Antibody Fv variants against a CdiI immunity protein domain-containing protein

The target was a CdiI immunity protein domain-containing protein from Actinomycetes.

Target sequence: MDNLVRFIHARYEADCHAFAYVAQVFGGEALLDSHLPMLDLIDSLARDYTAMGPDDPRSAGLAHALRVLAQSYAEHPDYRQEWRP

Starting Fv, numbered sequentially along each chain: VH: QVQLVESGGGVVRPGRSLRLSCAASGFTFSNYNMNWVRQAPGKGLEWVAYISSSGFFDYYRDSVKGRFTISRDDSKNTLYLQMNSLRTEDTAVYYCARENRYRRSPSERYIGMFVWGLGTTVTVSS VL: DIVMTQSPLSLSVTPGEPASISCRSSQSLLYPYDNNHVDWYLQKPGHSPQLLIYLNSVRYSGVPDRFSGSGSGTEYTLKISRVEAEDVGVYYCMQYLEFPYTFGQGTKLEIK

Structure prediction before any mutation:
């Protein structure tokens, strides 16, 4: 699980860099501004999941949500097939 | 004005510990990812560690993983590097560096400023 | 880890002449459709590093337009159209697409 949340975070950081390029070159900041709160959301989901023990009834749902988020990056070479929802 | 001031360097024997501090001013510290970068005498730059603005995500170069811990205290505008089990190979000038947050605000011009401190020297020798 | 390999490692240039420094990555830095995860830094003698180029090709504020960055895939280049005495120092590329972030070995630029 730690590798899963770190994978998602690294991918969103890289996306943020790409949107920063668009904002810098073309002057529009909307994609960057909407994407930065996703890093806050990933932080919140990762924090909540890490705080839960394996016996918490919400743990399976949070693990599923994190796996769904990671699917967007399934073609990345560091993606692991065990993260499929 | 944006400023980063490192402290806590010194001369220590191998196996000992040091804690570096980086005092930040002139910007909203809690909004920024932070890094430590080091430079051995006469050598190039080497990235050491990263901590996200939330403090939740930290990443390390392999040679320091398990020995060094990056942390932040946003209430004190301070970044830390706890260095345990020091080796002679850890001898370097250590810089703290602010990553830019890729966001423009009326009070801060954003993008493209990777602000560096002046560095603090760590010497690990017998 | 992504290895960044700079060439040349040392460069001696007559003032007014161009200089070119290349940086090769061990894997493509294209993501998702742009090659924007490279910075270039200059460390002048006795100083901390300073940012020159970020997002592959964007000059940092105050950097003269004689500096330019470009590249794609695994090949990235910093060009100085007319070298001046103040340009002396060590130039580093850095990738930040993947953790760990990695620097090239540095290219020392000297005046002939």
């Amino acid at each position: 699980m730690d590798n899963l949340v770190r994978f998602i975070h690294a991918r969103y950081e890289a996306d943020c860099h790409a949107f920063a390029y668009v904002a810098q070159v073309f002057g529009g900041e909307a994609l960057l501004d909407s994407h930065l709160p996703m890093l806050d959301l990933i932080d919140s989901l990762a924090r909540d999941y890490t705080a839960m023990g394996p016996d918490d009834p919400r743990s399976a749902g949070l693990a599923h949500a994190l796996r769904v988020l990671a699917q967007s990056y399934a073609e990345h070479p560091d993606y692991r097939q065990e993260w499929r929802p | 004005q944006v400023q980063l001031v490192e402290s806590g360097g010194g001369v220590v024997r191998p196996g000992r510990s040091l804690r570096l501090s980086c005092a930040a001013s002139g910007f909203t510290f809690s909004n920024y990812n932070m890094n430590w970068v080091r430079q051995a005498p006469g050598k190039g730059l080497e990235w050491v560690a990263y901590i996200s603005s939330s403090g939740f995500f930290d990443y390390y170069r392999d040679s320091v993983k398990g020995r060094f811990t990056i942390s932040r205290d946003d209430s004190k505008n301070t970044l830390y590097l706890q260095m345990n089990s020091l080796r002679t190979e850890d001898t370097a000038v250590y810089y703290c560096a602010r990553e830019n947050r890729y966001r423009r605000s009326p009070s801060e011009r954003y993008i493209g400023m990777f602000v560096w401190g002046l560095g603090t020297t760590v010497t690990v020798s017998s | 880890d992504i290895v960044m390999t700079q060439s040349p490692l040392s460069l001696s240039v007559t003032p007014g002449e161009p200089a070119s420094i290349s940086c090769r990555s061990s894997q493509s830095l294209l993501y998702p459709y742009d090659n924007n995860h490279v910075d270039w830094y200059l460390q002048k003698p006795g100083h901390s590093p300073q940012l020159l180029i970020y997002l592959n090709s964007v000059r940092y504020s105050g950097v003269p337009d004689r500096f330019s960055g470009s590249g794609s895939g695994t090949e990235y280049t910093l060009k100085i159209s007319r070298v001046e005495a103040e340009d002396v120092g060590v130039y580093y590329c850095m990738q930040y697409l993947e953790f760990p972030y990695t620097f090239g070995q540095g290219t020392k630029l000297e005046i002939k």

All structures and binding outcomes below were computed, not measured.

1. Light-chain E98D shortened a glutamate that formed a salt bridge with target Arg11 and a hydrogen bond with His76, near the like-charged Asp78. Predicted binding resembled that of the running best, the starting design, which was retained. The aspartate kept these bonds and avoided target Asp78, suggesting that either acid suited the site.

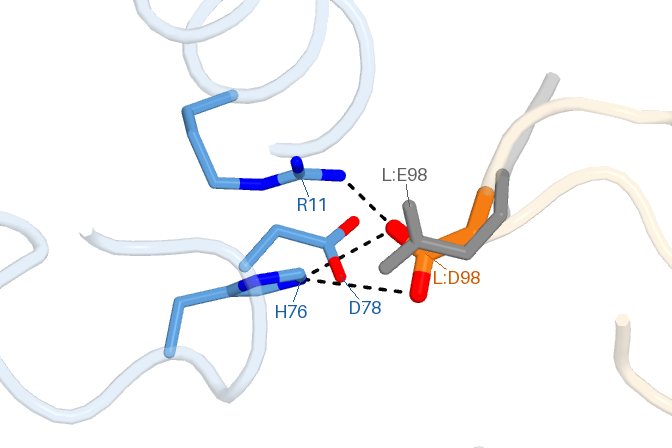
Light-chain E98D with target Arg11, His76 and Asp78 (old side chain gray, new orange, target residues blue). Only one of the repeated predictions is pictured each time, with dashes for its possible hydrogen bonds; some don't hold up in repeat predictions, and the text doesn't count them.

2. Heavy-chain D58W replaced an aspartate that held target Arg6 through a salt bridge and a backbone hydrogen bond. The predicted effect, judged against the running best, was a large reduction in binding. No reliable complex emerged, probably because the bulky, neutral tryptophan could not pair with the arginine's charge.

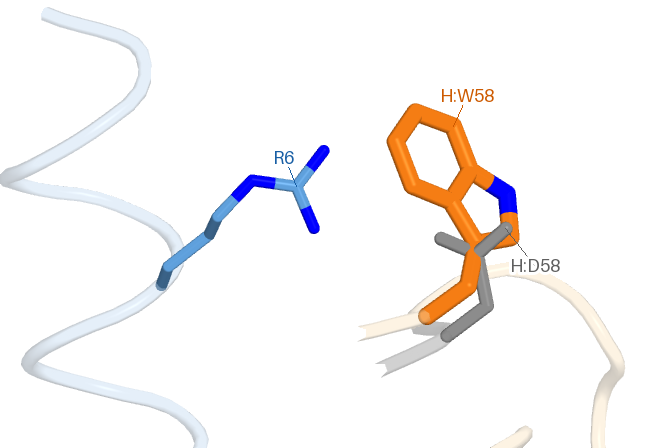
Heavy-chain D58W with target Arg6.

3. Heavy-chain F57E/D58Q was combined with light-chain D34Y. The phenylalanine had packed against target Val5, Arg6, His9 and Asp43, heavy-chain Asp58 had paired with target Arg6, and light-chain Asp34 had touched target Tyr21. Taking on these mutations was predicted to cause a large loss of binding. The variant could not be placed with confidence. Lost aromatic packing and charge pairing were plausible causes.

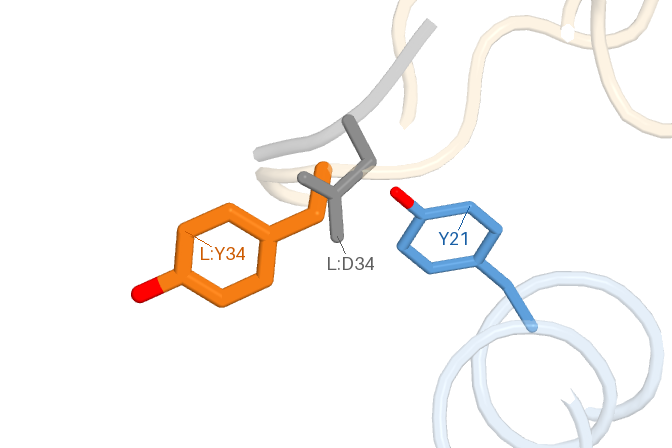
Light-chain D34Y, overlaid on the earlier pose, with target Tyr21.

4. Heavy-chain F57P/Y59K/Y102W altered the same phenylalanine, a tyrosine hydrogen-bonded to target His9 and the Arg6 backbone, and a CDR-H3 tyrosine lying against target Cys16, His17, Ala20 and Leu32. Of the two designs, the running best was by far the better predicted binder. The variant's binding mode was unresolved. Stripping the rings from CDR-H2 may have undermined its fit against the target helix.

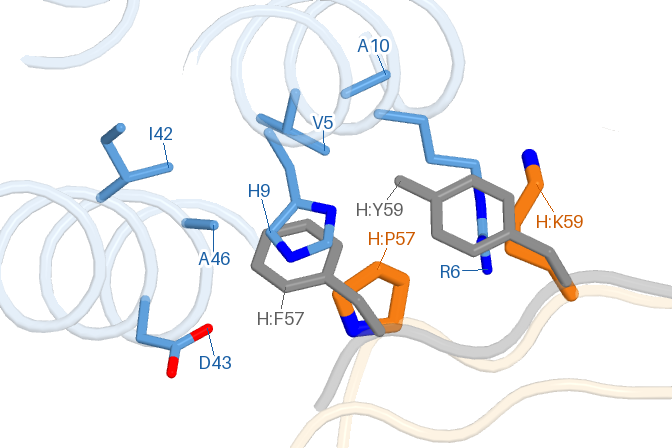
Heavy-chain F57P/Y59K, overlaid on the earlier pose, with target Val5, Arg6, His9 and Asp43.

5. Heavy-chain Y50F/Y59G and light-chain Y31N replaced tyrosines hydrogen-bonded, respectively, to target Glu13, to Arg6 and His9, and to Asp15. Against the running best, computed binding was far worse. No dependable placement was found. Every mutation removed a hydroxyl group, but their individual costs could not be separated.

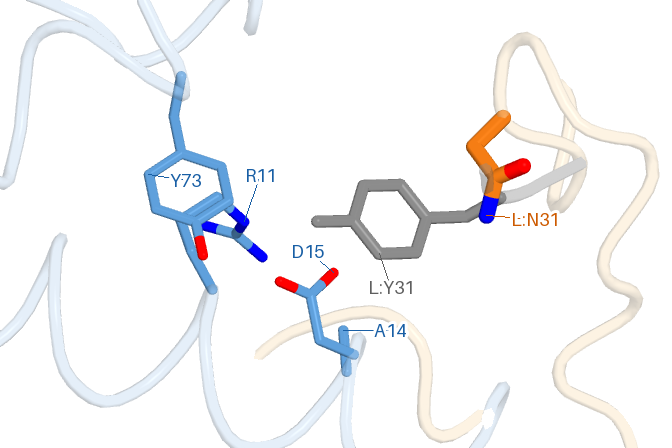
Light-chain Y31N, overlaid on the earlier pose, with target Ala14 and Asp15.

6. Light-chain P32K replaced a CDR-L1 proline that only grazed target Ala18. The variant was predicted to outbind the running best by a wide margin and was carried forward. The lysine packed against target Asp15 and formed a salt bridge with it. Light-chain Tyr33 gained target Phe19 and Val22, and light-chain Asn35 gained target Ala18, while light-chain Asp34 and Asn36 left target Tyr21. Charge pairing and a resettled loop probably both contributed.

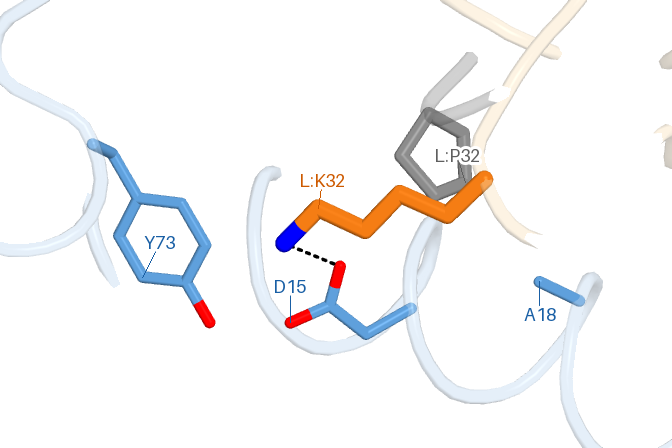
Light-chain P32K with target Asp15, Ala18 and Tyr73.

7. Light-chain N35A trimmed an asparagine resting against target Ala18 and Tyr21. Modelled binding resembled that of the running best, which stood. Alanine touched the same residues, so the amide appeared dispensable.

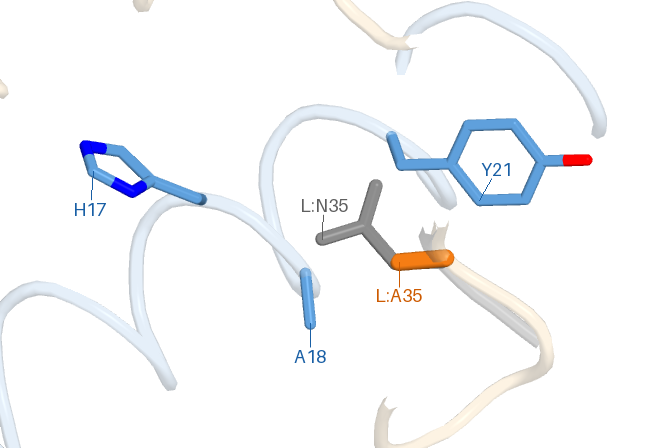
Light-chain N35A with target His17, Ala18 and Tyr21.

8. Heavy-chain Y50L accompanied light-chain Y33F/L55Q. The original residues had packed, in order, against target His9, against Phe19 and Val22, and against Tyr21 and Gln24. The predicted effect was a reduction in binding relative to the running best. The phenylalanine preserved its predecessor's packing, but the new leucine made no stable contact and the glutamine kept only target Tyr21. This thinner packing may have explained the decline.

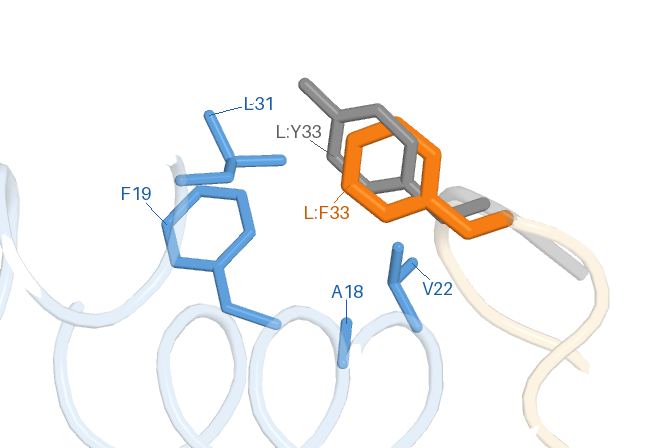
Light-chain Y33F with target Ala18, Phe19 and Val22.

9. Heavy-chain S54G/E108D/R109Y was joined by light-chain N35A. The arginine had touched target Gln24 and paired with Glu29, the serine had brushed target Asp43 and Arg47, the glutamate had no lasting contact, and the asparagine lay as in trial 7. Adopting the set was predicted to leave binding about unchanged, and the running best stayed. The tyrosine settled against target Cys16, Ala20 and Leu32, where nonpolar packing perhaps offset the lost salt bridge.

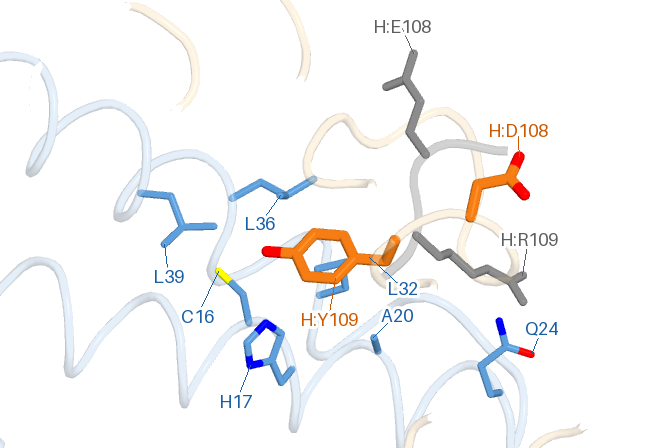
Heavy-chain E108D/R109Y with target Cys16, Ala20, Gln24 and Leu32.

10. Heavy-chain E99L/M113G and light-chain V58I changed residues of which only the valine steadily touched the target, at Gln24. Between the running best and the variant, the better predicted binder was the variant, which took its place. Isoleucine kept that contact and leucine grazed target Glu13. Hydrogen bonds appeared from heavy-chain Asn33 to target Glu13 and from light-chain Tyr54 to target Gln24, so the benefit may have been indirect.

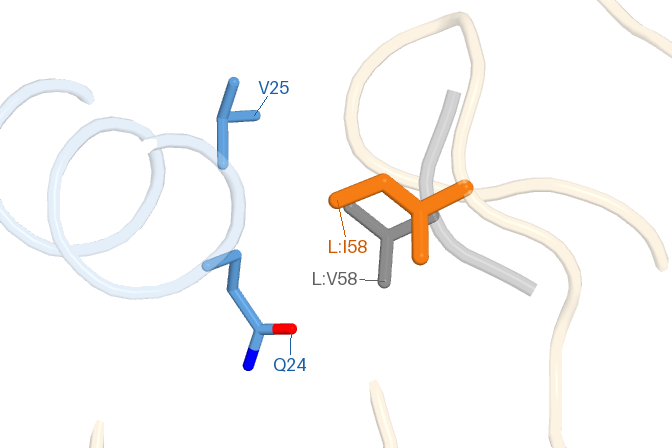
Light-chain V58I with target Gln24 and Val25.

11. Heavy-chain F57Y/Y59H/Y110Q came with light-chain Y33E. The phenylalanine had covered target Met1, Val5, His9, Ile42 and Ala46. The heavy-chain tyrosines had engaged target Arg6, His9 and Gln24, and the light-chain tyrosine target Phe19, Val22 and Leu31. Compared with the running best, predicted binding was far worse. The complex was too uncertain to assign contacts, though adding polarity at largely hydrophobic patches was a likely liability.

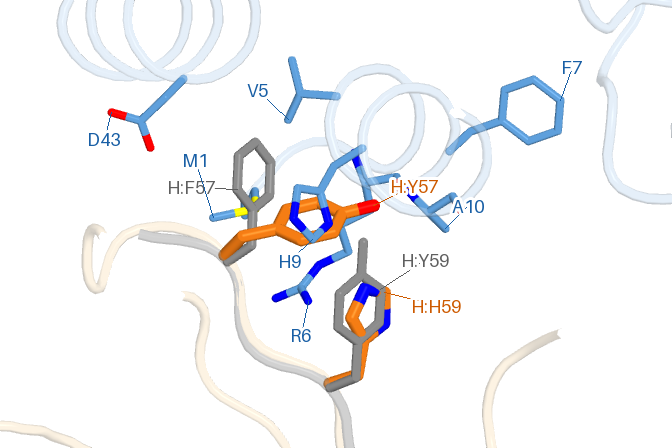
Heavy-chain F57Y/Y59H, overlaid on the earlier pose, with target Met1, Val5, Arg6 and His9.

12. Light-chain E98A removed the carboxylate bonded to target Arg11 and His76. The variant was predicted to underperform the running best severely. Alanine made no stable contact, and heavy-chain Arg103 also lost its salt bridge to target Glu29. Since aspartate had been tolerated in trial 1, the charge seemed to matter more than side-chain length.

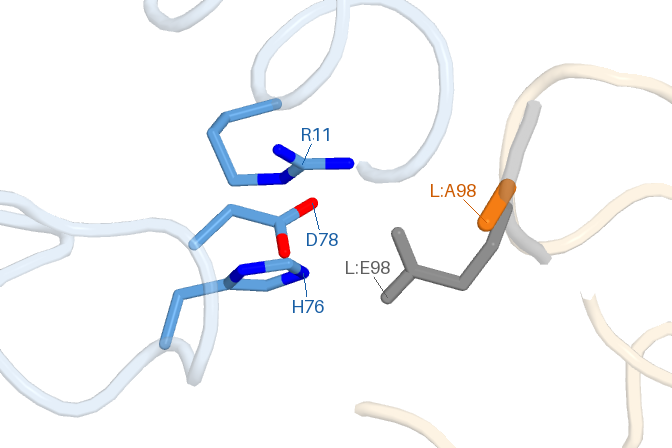
Light-chain E98A with target Arg11, His76 and Asp78.

13. Heavy-chain L99E/R103P/Y110P was combined with light-chain D34G. The arginine had formed salt bridges with target Glu29 and Asp33, and the tyrosine had touched target Gln24. The leucine and aspartate had only skimmed target Glu13 and Tyr21, respectively. Predicted binding surpassed that of the running best, and the variant was carried forward. Heavy-chain Pro103 packed against target Leu32 and heavy-chain Arg109 paired with target Glu29, while heavy-chain Pro110 and the restored Glu99 made no lasting contact. The prolines may have stiffened CDR-H3, but the contacts alone did not explain the gain.

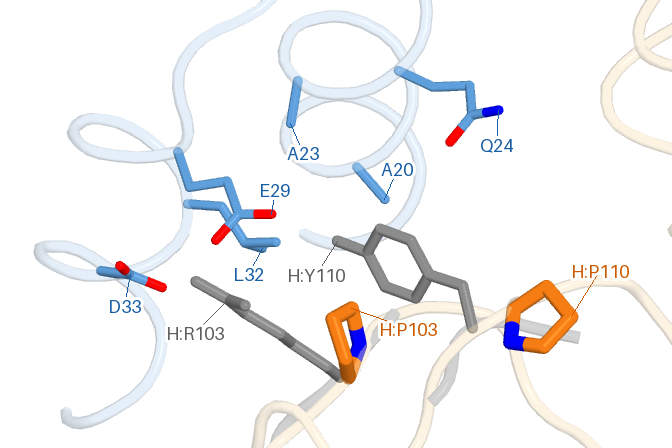
Heavy-chain R103P/Y110P with target Gln24, Glu29, Leu32 and Asp33.

14. Heavy-chain Y59D accompanied light-chain Y31V/K32N/L55V. The heavy-chain tyrosine had bonded to target Arg6 and His9, the light-chain tyrosine and lysine to target Asp15, and the leucine had touched target Tyr21. Judged against the running best, the computed effect was weaker binding. Of the new residues, only light-chain Val55 stayed in steady contact, pointing to the lost polar bonds as a likely cause.

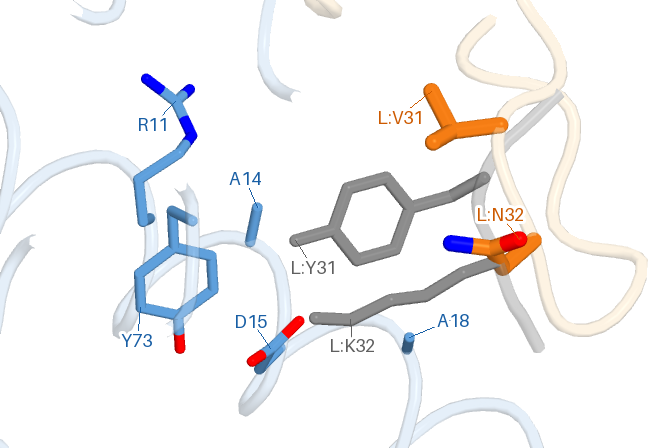
Light-chain Y31V/K32N with target Ala14, Asp15 and Ala18.

15. Light-chain Y31D/L55Y/E98A/F99Y changed residues whose target partners included Asp15, Tyr21, Arg11 and Ala10, respectively. Taking on the set was predicted to bring a large loss of binding relative to the running best. Light-chain Tyr55 hydrogen-bonded to the target His17 backbone, and light-chain Tyr99 to target Glu13, but the salt bridges to target Arg11 and Asp15 disappeared. Given trial 12, E98A might have sufficed, and an acid near target Asp15 may have added repulsion.

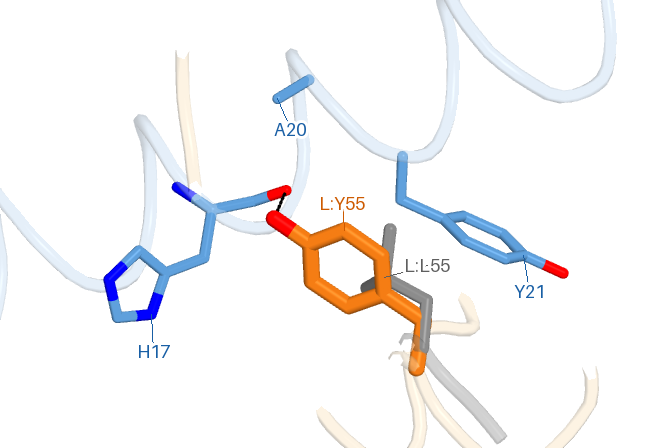
Light-chain L55Y with target His17, Ala20 and Tyr21.

16. Heavy-chain F57S/Y59Q was paired with light-chain K32R/I58D. The aromatic residues had covered the patch around target His9, the lysine had paired with target Asp15, and the isoleucine had touched target Gln24. Of the two designs, the running best was much the stronger predicted binder. No trustworthy pose was obtained. Loss of the CDR-H2 rings was again a plausible cause, although it was not isolated.

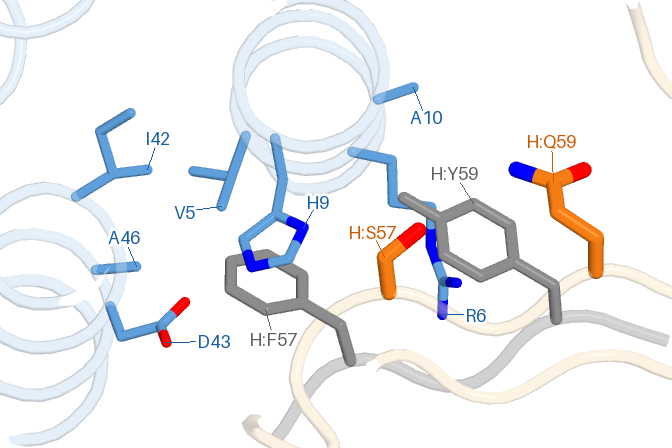
Heavy-chain F57S/Y59Q with target Val5, Arg6, His9, Ile42 and Ala46.

17. Light-chain I58Q replaced the CDR-L2 isoleucine lying against target Gln24. Predicted binding was about equivalent to that of the running best, which was kept. Glutamine made the same contact, suggesting that the position did not require a hydrophobic residue.

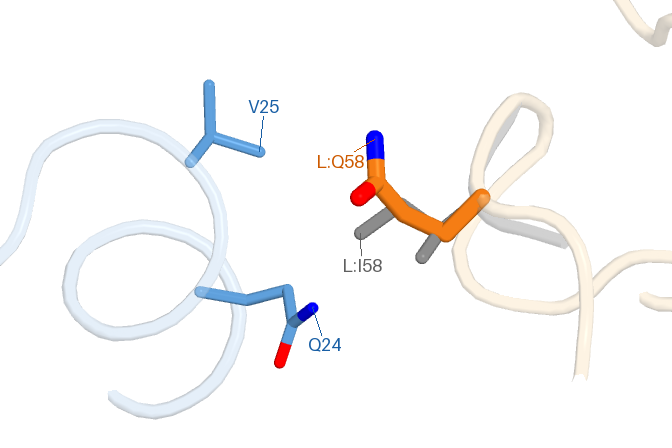
Light-chain I58Q with target Gln24 and Val25.

The best design overall came from trial 13 and differed from the start by heavy-chain R103P/Y110P/M113G and light-chain P32K/D34G/V58I. Its interface was confidently modelled, and its predicted binding was far better than that of the starting design.

Final sequence: VH: QVQLVESGGGVVRPGRSLRLSCAASGFTFSNYNMNWVRQAPGKGLEWVAYISSSGFFDYYRDSVKGRFTISRDDSKNTLYLQMNSLRTEDTAVYYCARENRYPRSPSERPIGGFVWGLGTTVTVSS VL: DIVMTQSPLSLSVTPGEPASISCRSSQSLLYKYGNNHVDWYLQKPGHSPQLLIYLNSIRYSGVPDRFSGSGSGTEYTLKISRVEAEDVGVYYCMQYLEFPYTFGQGTKLEIK

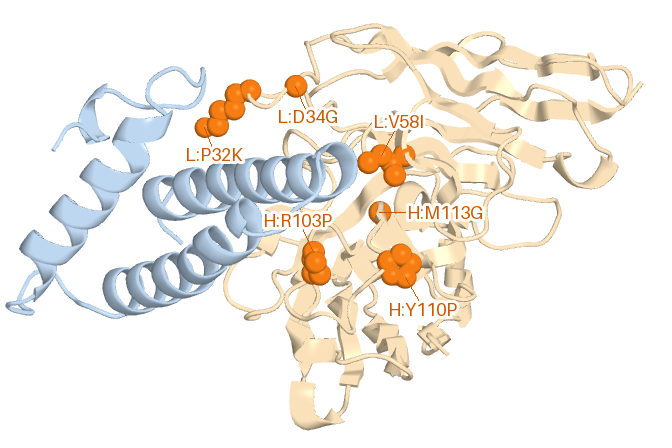
The final complex, with the target pale blue, the binder pale orange and side chains that differ from the start as orange spheres.

The predictions favored charge complementarity along the target's N-terminal helix: aspartate at heavy-chain 58 for target Arg6, either acid at light-chain 98 for target Arg11 and His76, and lysine at light-chain 32 for target Asp15. Single mutations supported each preference. Combined mutations suggested keeping heavy-chain Tyr50, Phe57 and Tyr59 around target His9, and light-chain Tyr31 beside target Asp15. The favored design also placed a ring at light-chain 33 against target Phe19 and Val22, and a proline-containing CDR-H3 against target Leu32.

Light-chain 35 tolerated alanine, and light-chain 58 tolerated glutamine. The changes to avoid, by these predictions, were removing the acids facing target Arg6 and Arg11 and, less certainly, exchanging the CDR-H2 aromatics for small or polar residues.